# Designing a nanobody against a bacterial glycosyltransferase

The target is a glycosyltransferase from Gammaproteobacteria: MSKVSIYIPTHNRIDLLKRAIKSVFSQTYKNWELLIVNDASEDGTREYLDNLTKIDSRVKVFHNEYSLGACSSRNIAIKNATGYYITGLDDDDYFTENRIESLLSDYDSKYSFISHCHKIDNGKRVKKCLSYEGDFCLKDILNKNFVGNQVFTETDKIRSVNGFDESLPAWQDYDLWVRLTIKYGIFKKIKKYTYIMDIAHEKDRITNSAKPAKGSQIFIDKYEMYSSDRLQKNKIIKKIIDKEKISFTQILKVIDKDNFVGIIKYVSR

The starting nanobody, numbered sequentially along its chain: QVQLVESGGGLVQVGGSLRLSCVVSGSVKIILLMGWYRQAPGKRREMVADIFSLGNTDYAGSVKGRFTISRDNAKKTSYLQMNNVKPEDTGVYYCRLASLSDYWGQGTQVTVSS

A model of the two together, with the target as the first chain:
């Protein structure tokens, strides 16, 4: 019975946005609100969204006067959410029809958040992405992003950690998941595949040829957001050794089983 | 051994002020968050305020605007400044340190008298 807030940041992706929105309208659980933040789109998104609010009162739209970025847009939605629970949806992705009902069924307030696994839509087929499941603690998430790009939790929990850190150049999702885990403890990753991540539009744009993944480094980088980049790790390790100011997200990019104790030692001095 | 030692509790008049301190002793690998929680008799422990190592703060709605959390990294100390106290602020105040493990102090009593 509790309301679920769903937020979508969007910028110049009207066709993909329509698919994302359609997947929310198709949910088996009906007590949701949809907060869409239009980040100064120039492709007819404003007009489309304004009309949509006239059709369904569960839809709330916010228009940025100029582009503030996805992180700031997500925070606008989080600030205005009225649901007891909250979850995100990227404008180029979509839900399965049972996602919200399944997340509600799986959620327990003892968790900082829960996350489901996702499928990959490459334009030709939709496949399960190999993933982990189980309960994870702070030590786990500091070593690797076991969560992915979306969580389901209580709106008050996300607000209590001040939402996304807009100052970060990358890994804003991972940073938020870590801060939730620091404050609220363990989280659960559940082996249900209710989120569809679309890589087809990026792959088609980049690969006007039939070249293999070698020419698709942008797509590979998108999928590798859940793993450490050795080059980025080396930069962050150097900053820690030099005692430069760094964020938790930067620390998280470099921690692994081989350097964990050393990094913690330098940061704790 | 990591220990958290609270001080500054006691009796305070309604509308008055009190400052709680929590000093971390022992070897702690990393300080990620420090916080203050409170528990009135017969009630559950509730968050009052916390502060992340990078400065972000959060407050319970009942204390927002009246209480301020701060920290001194050099002294490994967090502070809770309690202003304009009310009878419902009465309870045992516990310091929390979130590191790779969670640590809690033994608590300090705050009693607001009219």
């Amino acid at each position: 019975m509790s309301k679920v807030s769903i937020y979508i940041p969007t910028h110049n992706r009207i066709d993909l946005l329509k698919r994302a929105i359609k997947s929310v309208f198709s949910q088996t659980y009906k007590n949701w609100e949809l907060l869409i933040v239009n980040d100064a789109s120039e492709d007819g998104t404003r007009e489309y969204l304004d009309n949509l609010t006239k059709i369904d009162s569960r839809v709330k739209v916010f228009h940025n006067e100029y582009s503030l970025g996805a992180c700031s847009s997500r925070n606008i939605a989080i600030k205005n959410a009225t649901g007891y629970y909250i979850t995100g949806l990227d404008d180029d992705d979509y839900f399965t029809e049972n996602r919200i009902e399944s997340l509600l069924s799986d959620y327990d307030s003892k968790y900082s958040f829960i996350s489901h696994c996702h499928k990959i839509d490459n334009g030709k087929r939709v496949k399960k992405c190999l993933s982990y499941e189980g309960d994870f603690c702070l030590k786990d998430i500091l070593n690797k992003n076991f969560v992915g790009n979306q969580v389901f939790t209580e709106t008050d929990k996300i607000r209590s950690v001040n939402g996304f850190d807009e100052s970060l150049p990358a890994w804003q999702d991972y940073d938020l998941w870590v801060r939730l885990t620091i404050k609220y403890g363990i989280f659960k990753k559940i082996k249900k595949y209710t989120y569809i991540m679309d890589i087809a539009h990026e792959k088609d744009r980049i690969t006007n040829s039939a070249k293999p993944a070698k020419g698709s480094q942008i797509f590979i980088d998108k999928y590798e957001m859940y793993s450490s980049d050795r080059l980025q790790k080396n930069k962050i390790i150097k900053k820690i050794i030099d005692k430069e100011k760094i964020s938790f997200t930067q620390i998280l990019k470099v921690i692994d089983k081989d350097n964990f104790v050393g990094i913690i030692k330098y940061v704790s001095r | 051994q990591v220990q958290l030692v609270e001080s500054g509790g006691g009796l305070v008049q309604v509308g008055g002020s009190l400052r709680l301190s929590c000093v971390v002793s022992g070897s702690v690998k990393i300080i990620l968050l420090m916080g203050w929680y409170r528990q009135a008799p017969g009630k559950r422990r509730e968050m009052v305020a916390d502060i992340f190592s990078l400065g972000n703060t959060d407050y319970a709605g009942s204390v927002k605007g009246r209480f301020t959390i701060s920290r001194d990294n050099a002294k490994k100390t967090s502070y809770l400044q309690m202003n304009n106290v009310k009878p419902e602020d009465t309870g045992v105040y516990y310091c929390r340190l979130a590191s790779l493990s969670d640590y809690w102090g033994q608590g300090t009593q705050v009693t607001v008298s009219s």

All structures and binding effects here are computational predictions, with no laboratory measurement behind them.

## The binder's CDR1 and CDR2

The first variant is D50R. The binder's D50, in CDR2, lies against the target's K183 and forms a salt bridge with it. Here is the prediction for D50R: binding is sharply down. The model cannot place this binder with confidence, probably because arginine replaces an attraction to the lysine with repulsion between like charges. The starting design remains the running best.

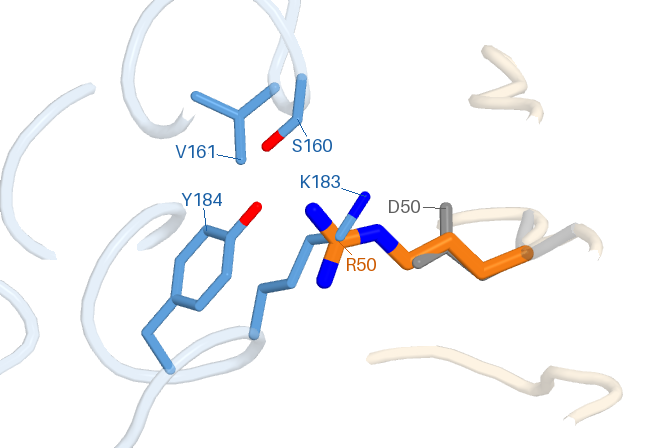
D50R laid onto the earlier pose near target S160, V161, K183 and Y184, with the old side chain gray, the new one orange and target residues blue. Only one of the repeated predictions is pictured each time, with dashes for its possible hydrogen bonds; the text goes by what most predictions agree on, which may be fewer bonds.

Next come L32Y and F52Q together. The binder's L32, in CDR1, touches the target's L138 and I182, while F52, in CDR2, rests against V161, R179 and I182. The model says the pair greatly weakens the interface, and it finds no reliable pose. Tyrosine may be too bulky, or glutamine a poor substitute for a ring on a largely nonpolar patch, but the effects cannot be separated.

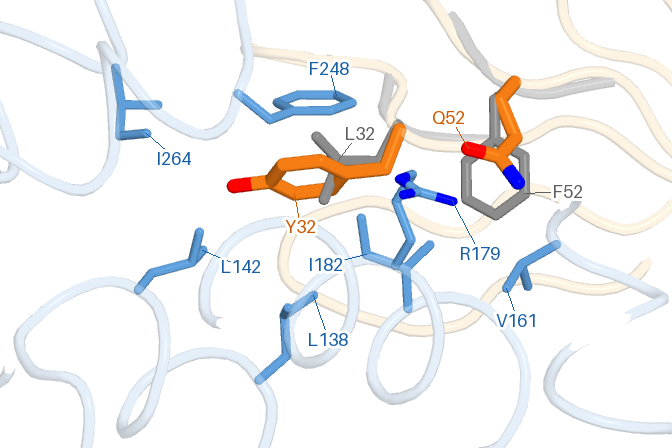
L32Y and F52Q laid onto the earlier pose, with target L138, L142, V161, R179, I182, F248 and I264.

I30R and L54Y change a CDR1 and a CDR2 residue, neither in steady contact with the target. Under these mutations, predicted binding is better, and the variant becomes the running best. The pose shifts. The binder's R30 lies along the target's E224 and M225 and hydrogen-bonds to the E224 backbone, while Y54 meets R179 and K222. Longer side chains seem to extend the interface, though either mutation could be responsible.

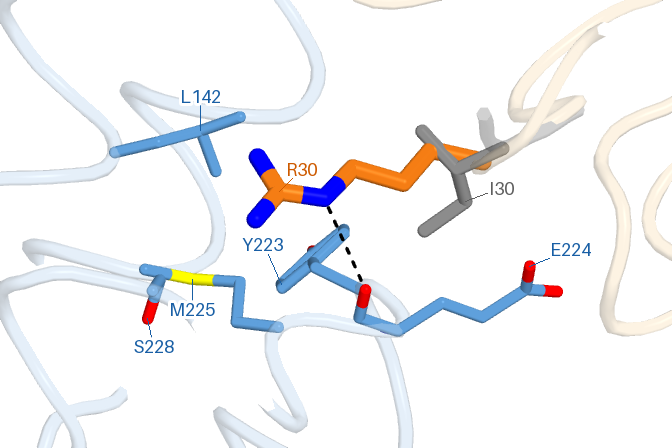
I30R, with the old binder laid onto the new pose, near target L142, Y223, E224, M225 and S228.

L32Q alters a binder leucine that now sits against the target's I182 and Y223. The binder bearing L32Q is predicted to perform like the running best, which keeps its place. Glutamine retains those neighbors and hydrogen-bonds to the target's K222 backbone. Elsewhere, the binder's R30 and N56 gain hydrogen bonds to the backbones of target D221 and S160, respectively, and F52 reaches K183. New hydrogen bonds may only repay the cost of taking polar groups out of water.

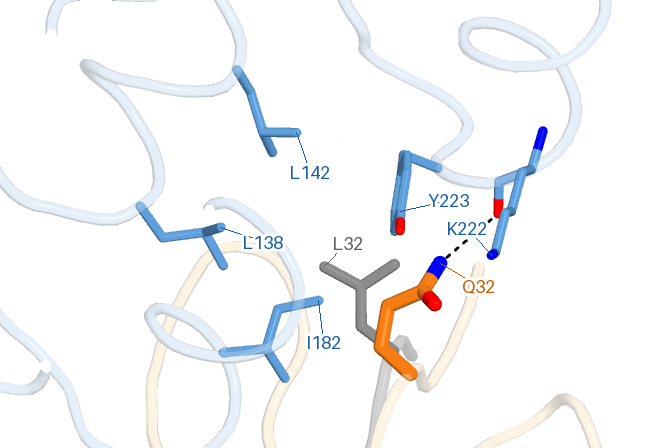
L32Q with target L138, L142, I182, K222 and Y223.

## CDR2 and the target's S160 to N162

N56L replaces a binder asparagine that only grazes the target's N162. The N56L variant shows essentially unchanged binding in the model and is not kept. Leucine settles against the target's V161 and N162, while the binder's R30 loses touch with M225. A small gain may be offsetting a small loss.

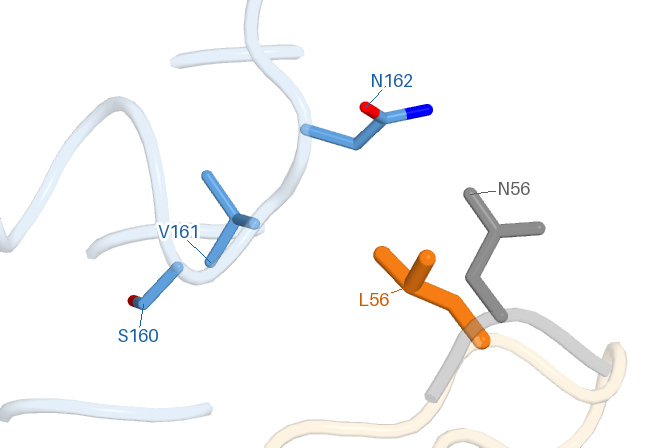
N56L with target S160, V161 and N162.

T57H and D58H come as a pair. The binder's T57 brushes the target's N162, and D58 touches S160 and forms a salt bridge with K183. For the complex, this is predicted to be an affinity-reducing change. The backbone of H57 hydrogen-bonds to N162 and H58 still touches S160, but the salt bridge is gone, as is the contact between binder R30 and target M225. The lost charge pairing is a plausible cause, since histidine cannot offer lysine a negative partner.

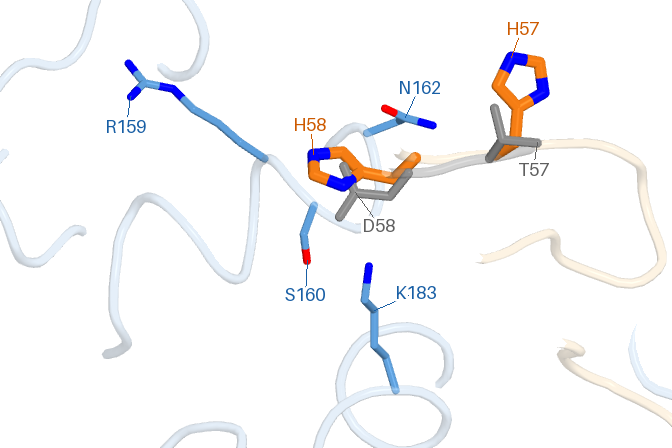
T57H and D58H with target R159, S160, N162 and K183.

## Around the target's I182 and K183

The next variant combines L33A and N56Q. The binder's L33, in CDR1, nestles against the target's I182 and K183, while N56 makes its glancing contact with N162. Here is the computed call for the pair: binding is far down. No dependable pose emerges. Because position 56 tolerates leucine, suspicion falls on L33A, which could leave a gap in the interface, though it is not tested alone.

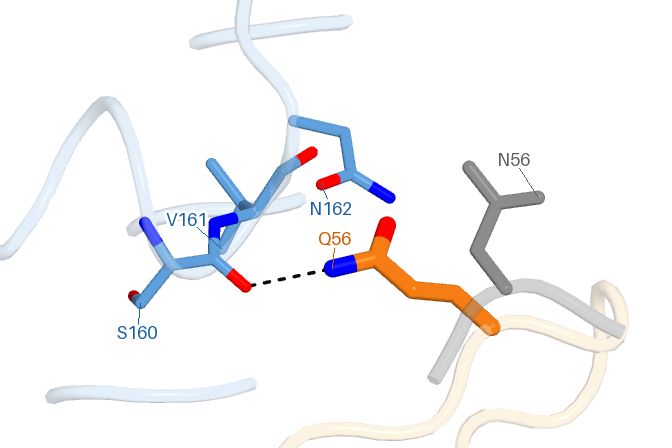
N56Q with target S160, V161 and N162.

R30F and R96E replace two binder arginines. R30 lies along the target's E224 and M225, bonded to the E224 backbone, and R96, in CDR3, hydrogen-bonds to the backbones of I182 and K183. The model says these mutations severely weaken the interface, leaving the binder's placement uncertain. Neither new side chain can donate a hydrogen bond to a backbone carbonyl, so either could contribute.

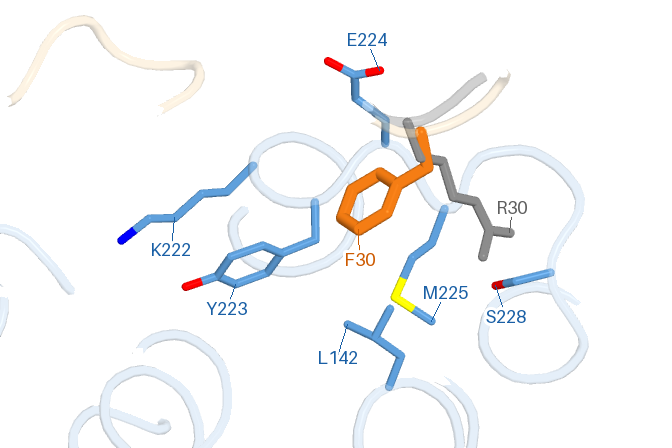
R30F laid onto the earlier pose, with target L142, K222, Y223, E224, M225 and S228.

D58G and R96K change the binder aspartate that touches the target's S160 and pairs with K183, along with the arginine that holds the I182 and K183 backbones. Under this pair, predicted binding is much worse. G58 hardly reaches S160 and K96 only skims K183, although the binder's T57 backbone gains a hydrogen bond to N162. Lysine keeps the positive charge but apparently cannot reproduce the bonds of arginine's broad, flat tip. With the D58 salt bridge also gone, the blame cannot be assigned.

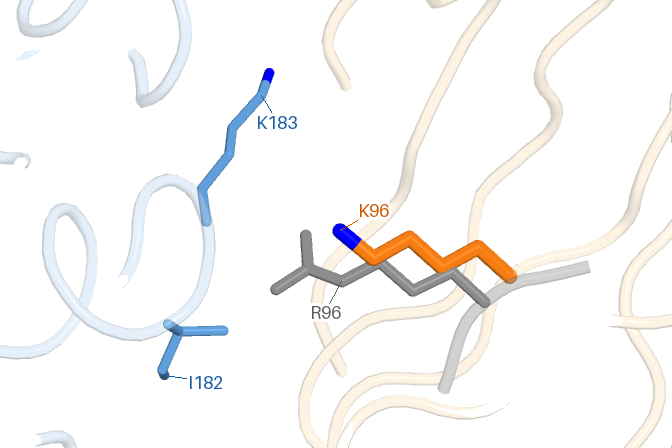
R96K with target I182 and K183.

F52L and D58V alter the binder's ring over target V161, R179 and I182, and its aspartate beside S160 and K183. The binder bearing both is predicted to fall far short of the running best. The model settles on no trustworthy pose. Leucine offers less surface than phenylalanine and valine cannot form a salt bridge, so both are reasonable suspects.

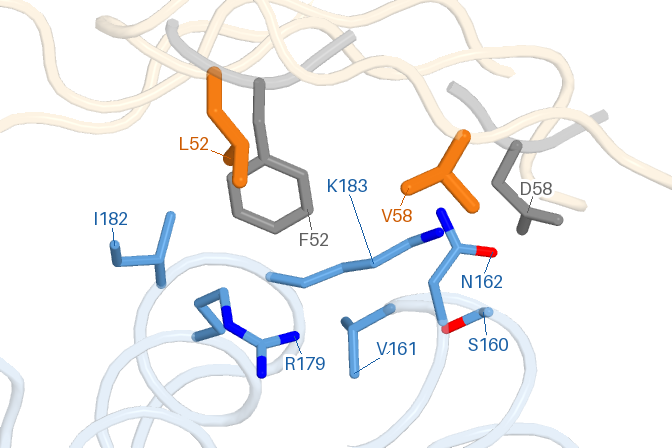
F52L and D58V with target S160, V161, N162, R179, I182 and K183.

A98V enlarges a binder residue in CDR3 that only just reaches the target's I182. The A98V variant shows improved predicted binding and becomes the running best. Valine makes firm contact with I182, its extra methyl groups probably filling space beside that nonpolar side chain. The gain comes even though the binder's R96 gives up its hydrogen bond to the I182 backbone.

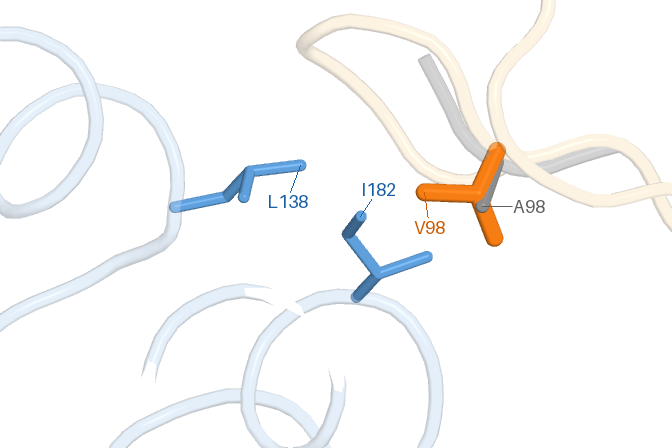
A98V with target L138 and I182.

## The binder's CDR2 rings and their neighbors

Y54F arrives with D102N. The binder's Y54 leans on the target's R179 and K222, while D102, in CDR3, has no lasting target contact. For the complex, the model rates this an affinity-enhancing change, and both mutations join the running best. F54 keeps its partners and adds the target's Y223, the binder's N56 gains a hydrogen bond to N162, and N102 remains out of steady contact. Dropping the hydroxyl may let the ring sit closer, but removing a negative charge at 102 could also matter.

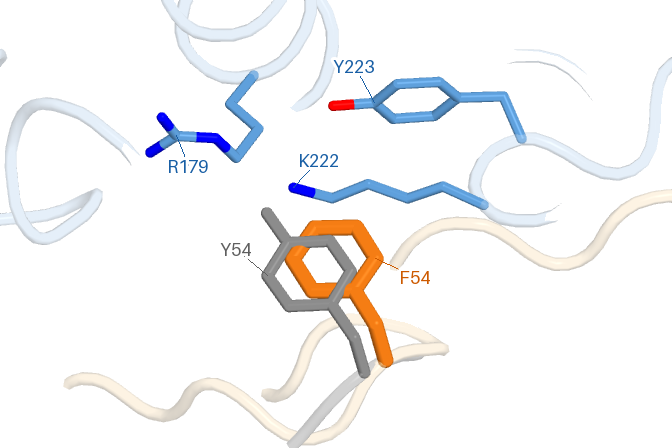
Y54F with target R179, K222 and Y223.

L33H changes the binder leucine lying against the target's I182 and K183. Here is the prediction for L33H: binding is steeply down. No convincing pose is found. A polar, rigid ring probably fits badly against isoleucine and the hydrocarbon stem of lysine. Together with the variant carrying L33A, this suggests that both size and nonpolar character matter here.

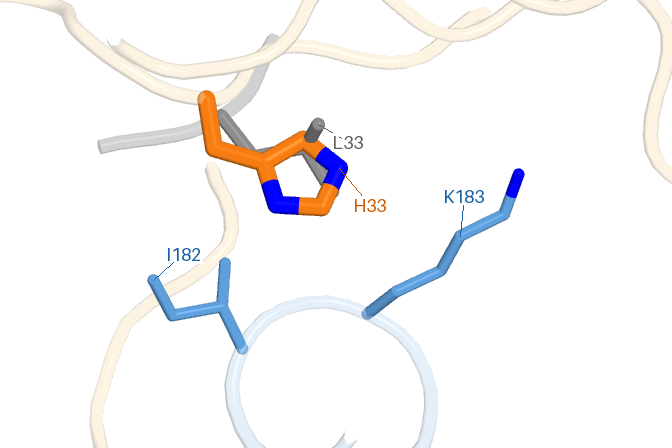
L33H laid onto the earlier pose, with target I182 and K183.

R96Y replaces the binder arginine that still hydrogen-bonds to the target's K183 backbone. The model says R96Y weakens the interface. Tyrosine makes no steady contact with the target, presumably because its stiff ring cannot bring a donor to the spot arginine reaches. This single mutation supports a role for R96 that the paired mutations could only suggest.

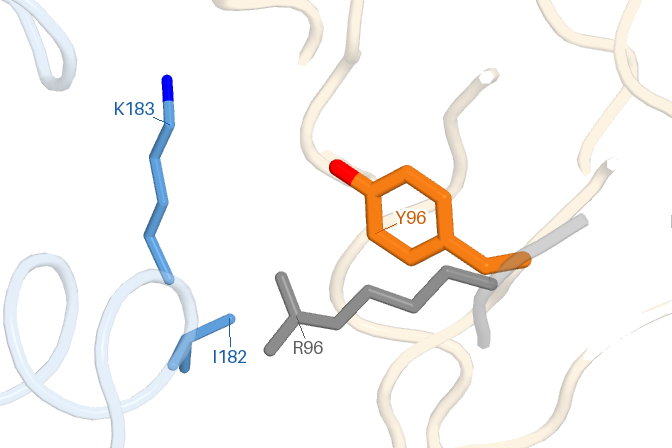
R96Y with target I182 and K183.

F52Y adds a hydroxyl to the binder ring that covers the target's V161, R179 and I182. Under F52Y, predicted binding is worse. Tyrosine stays against R179 and I182 and hydrogen-bonds to the R179 backbone, but it leaves V161, and the binder's N56 loses its bond to N162. Accommodating the hydroxyl seems to cost more than the new bond returns.

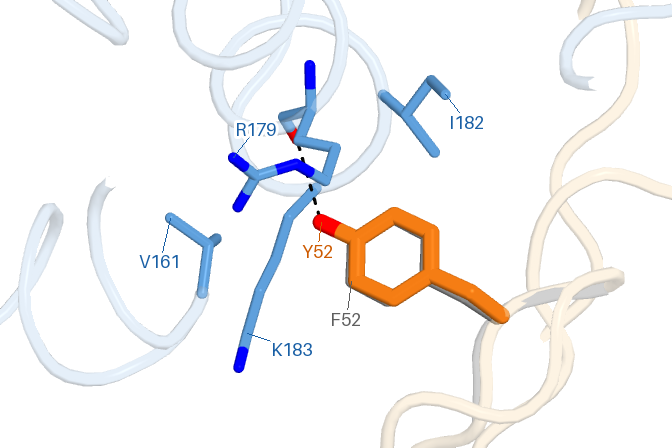
F52Y with target V161, R179, I182 and K183.

## What this target wants from a binder

The best design overall carries I30R, L54F, A98V and D102N. It has a confidently modelled interface and is predicted to bind far better than the start: QVQLVESGGGLVQVGGSLRLSCVVSGSVKRILLMGWYRQAPGKRREMVADIFSFGNTDYAGSVKGRFTISRDNAKKTSYLQMNNVKPEDTGVYYCRLVSLSNYWGQGTQVTVSS

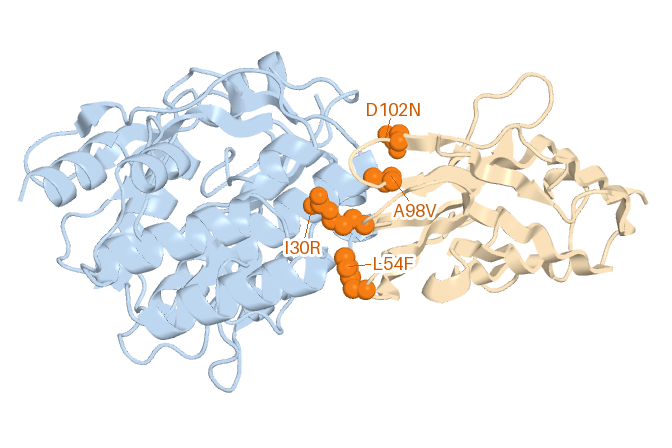
The final complex, with the target pale blue, the binder pale orange and side chains that differ from the start as orange spheres.

The predictions favor an interface centered on the target's helical residues I182 and K183. Around I182, they favor well-fitted nonpolar side chains on the binder: leucine at 33, phenylalanine at 52 and valine at 98. Binder position 32 accepts leucine or glutamine. For K183, they favor aspartates at binder positions 50 and 58 to pair with its charge, and arginine at 96 to hold its backbone.

Toward the edges, the favored binder has an aromatic ring at 54 against the target's R179, K222 and Y223, and arginine at 30 beside the loop residue E224. These two positions improve together, so their separate value is unknown, as is that of N102. The binder's N56 bonds to the target's N162, though leucine is tolerated there in an earlier design. Binder L100 touches target K139 but is never varied.

The predictions argue against removing or reversing the binder's negative charges near K183, replacing R96, or putting a small or polar side chain at 33. They also discourage trading nonpolar contact for an extra hydrogen bond, as tyrosine does at 52.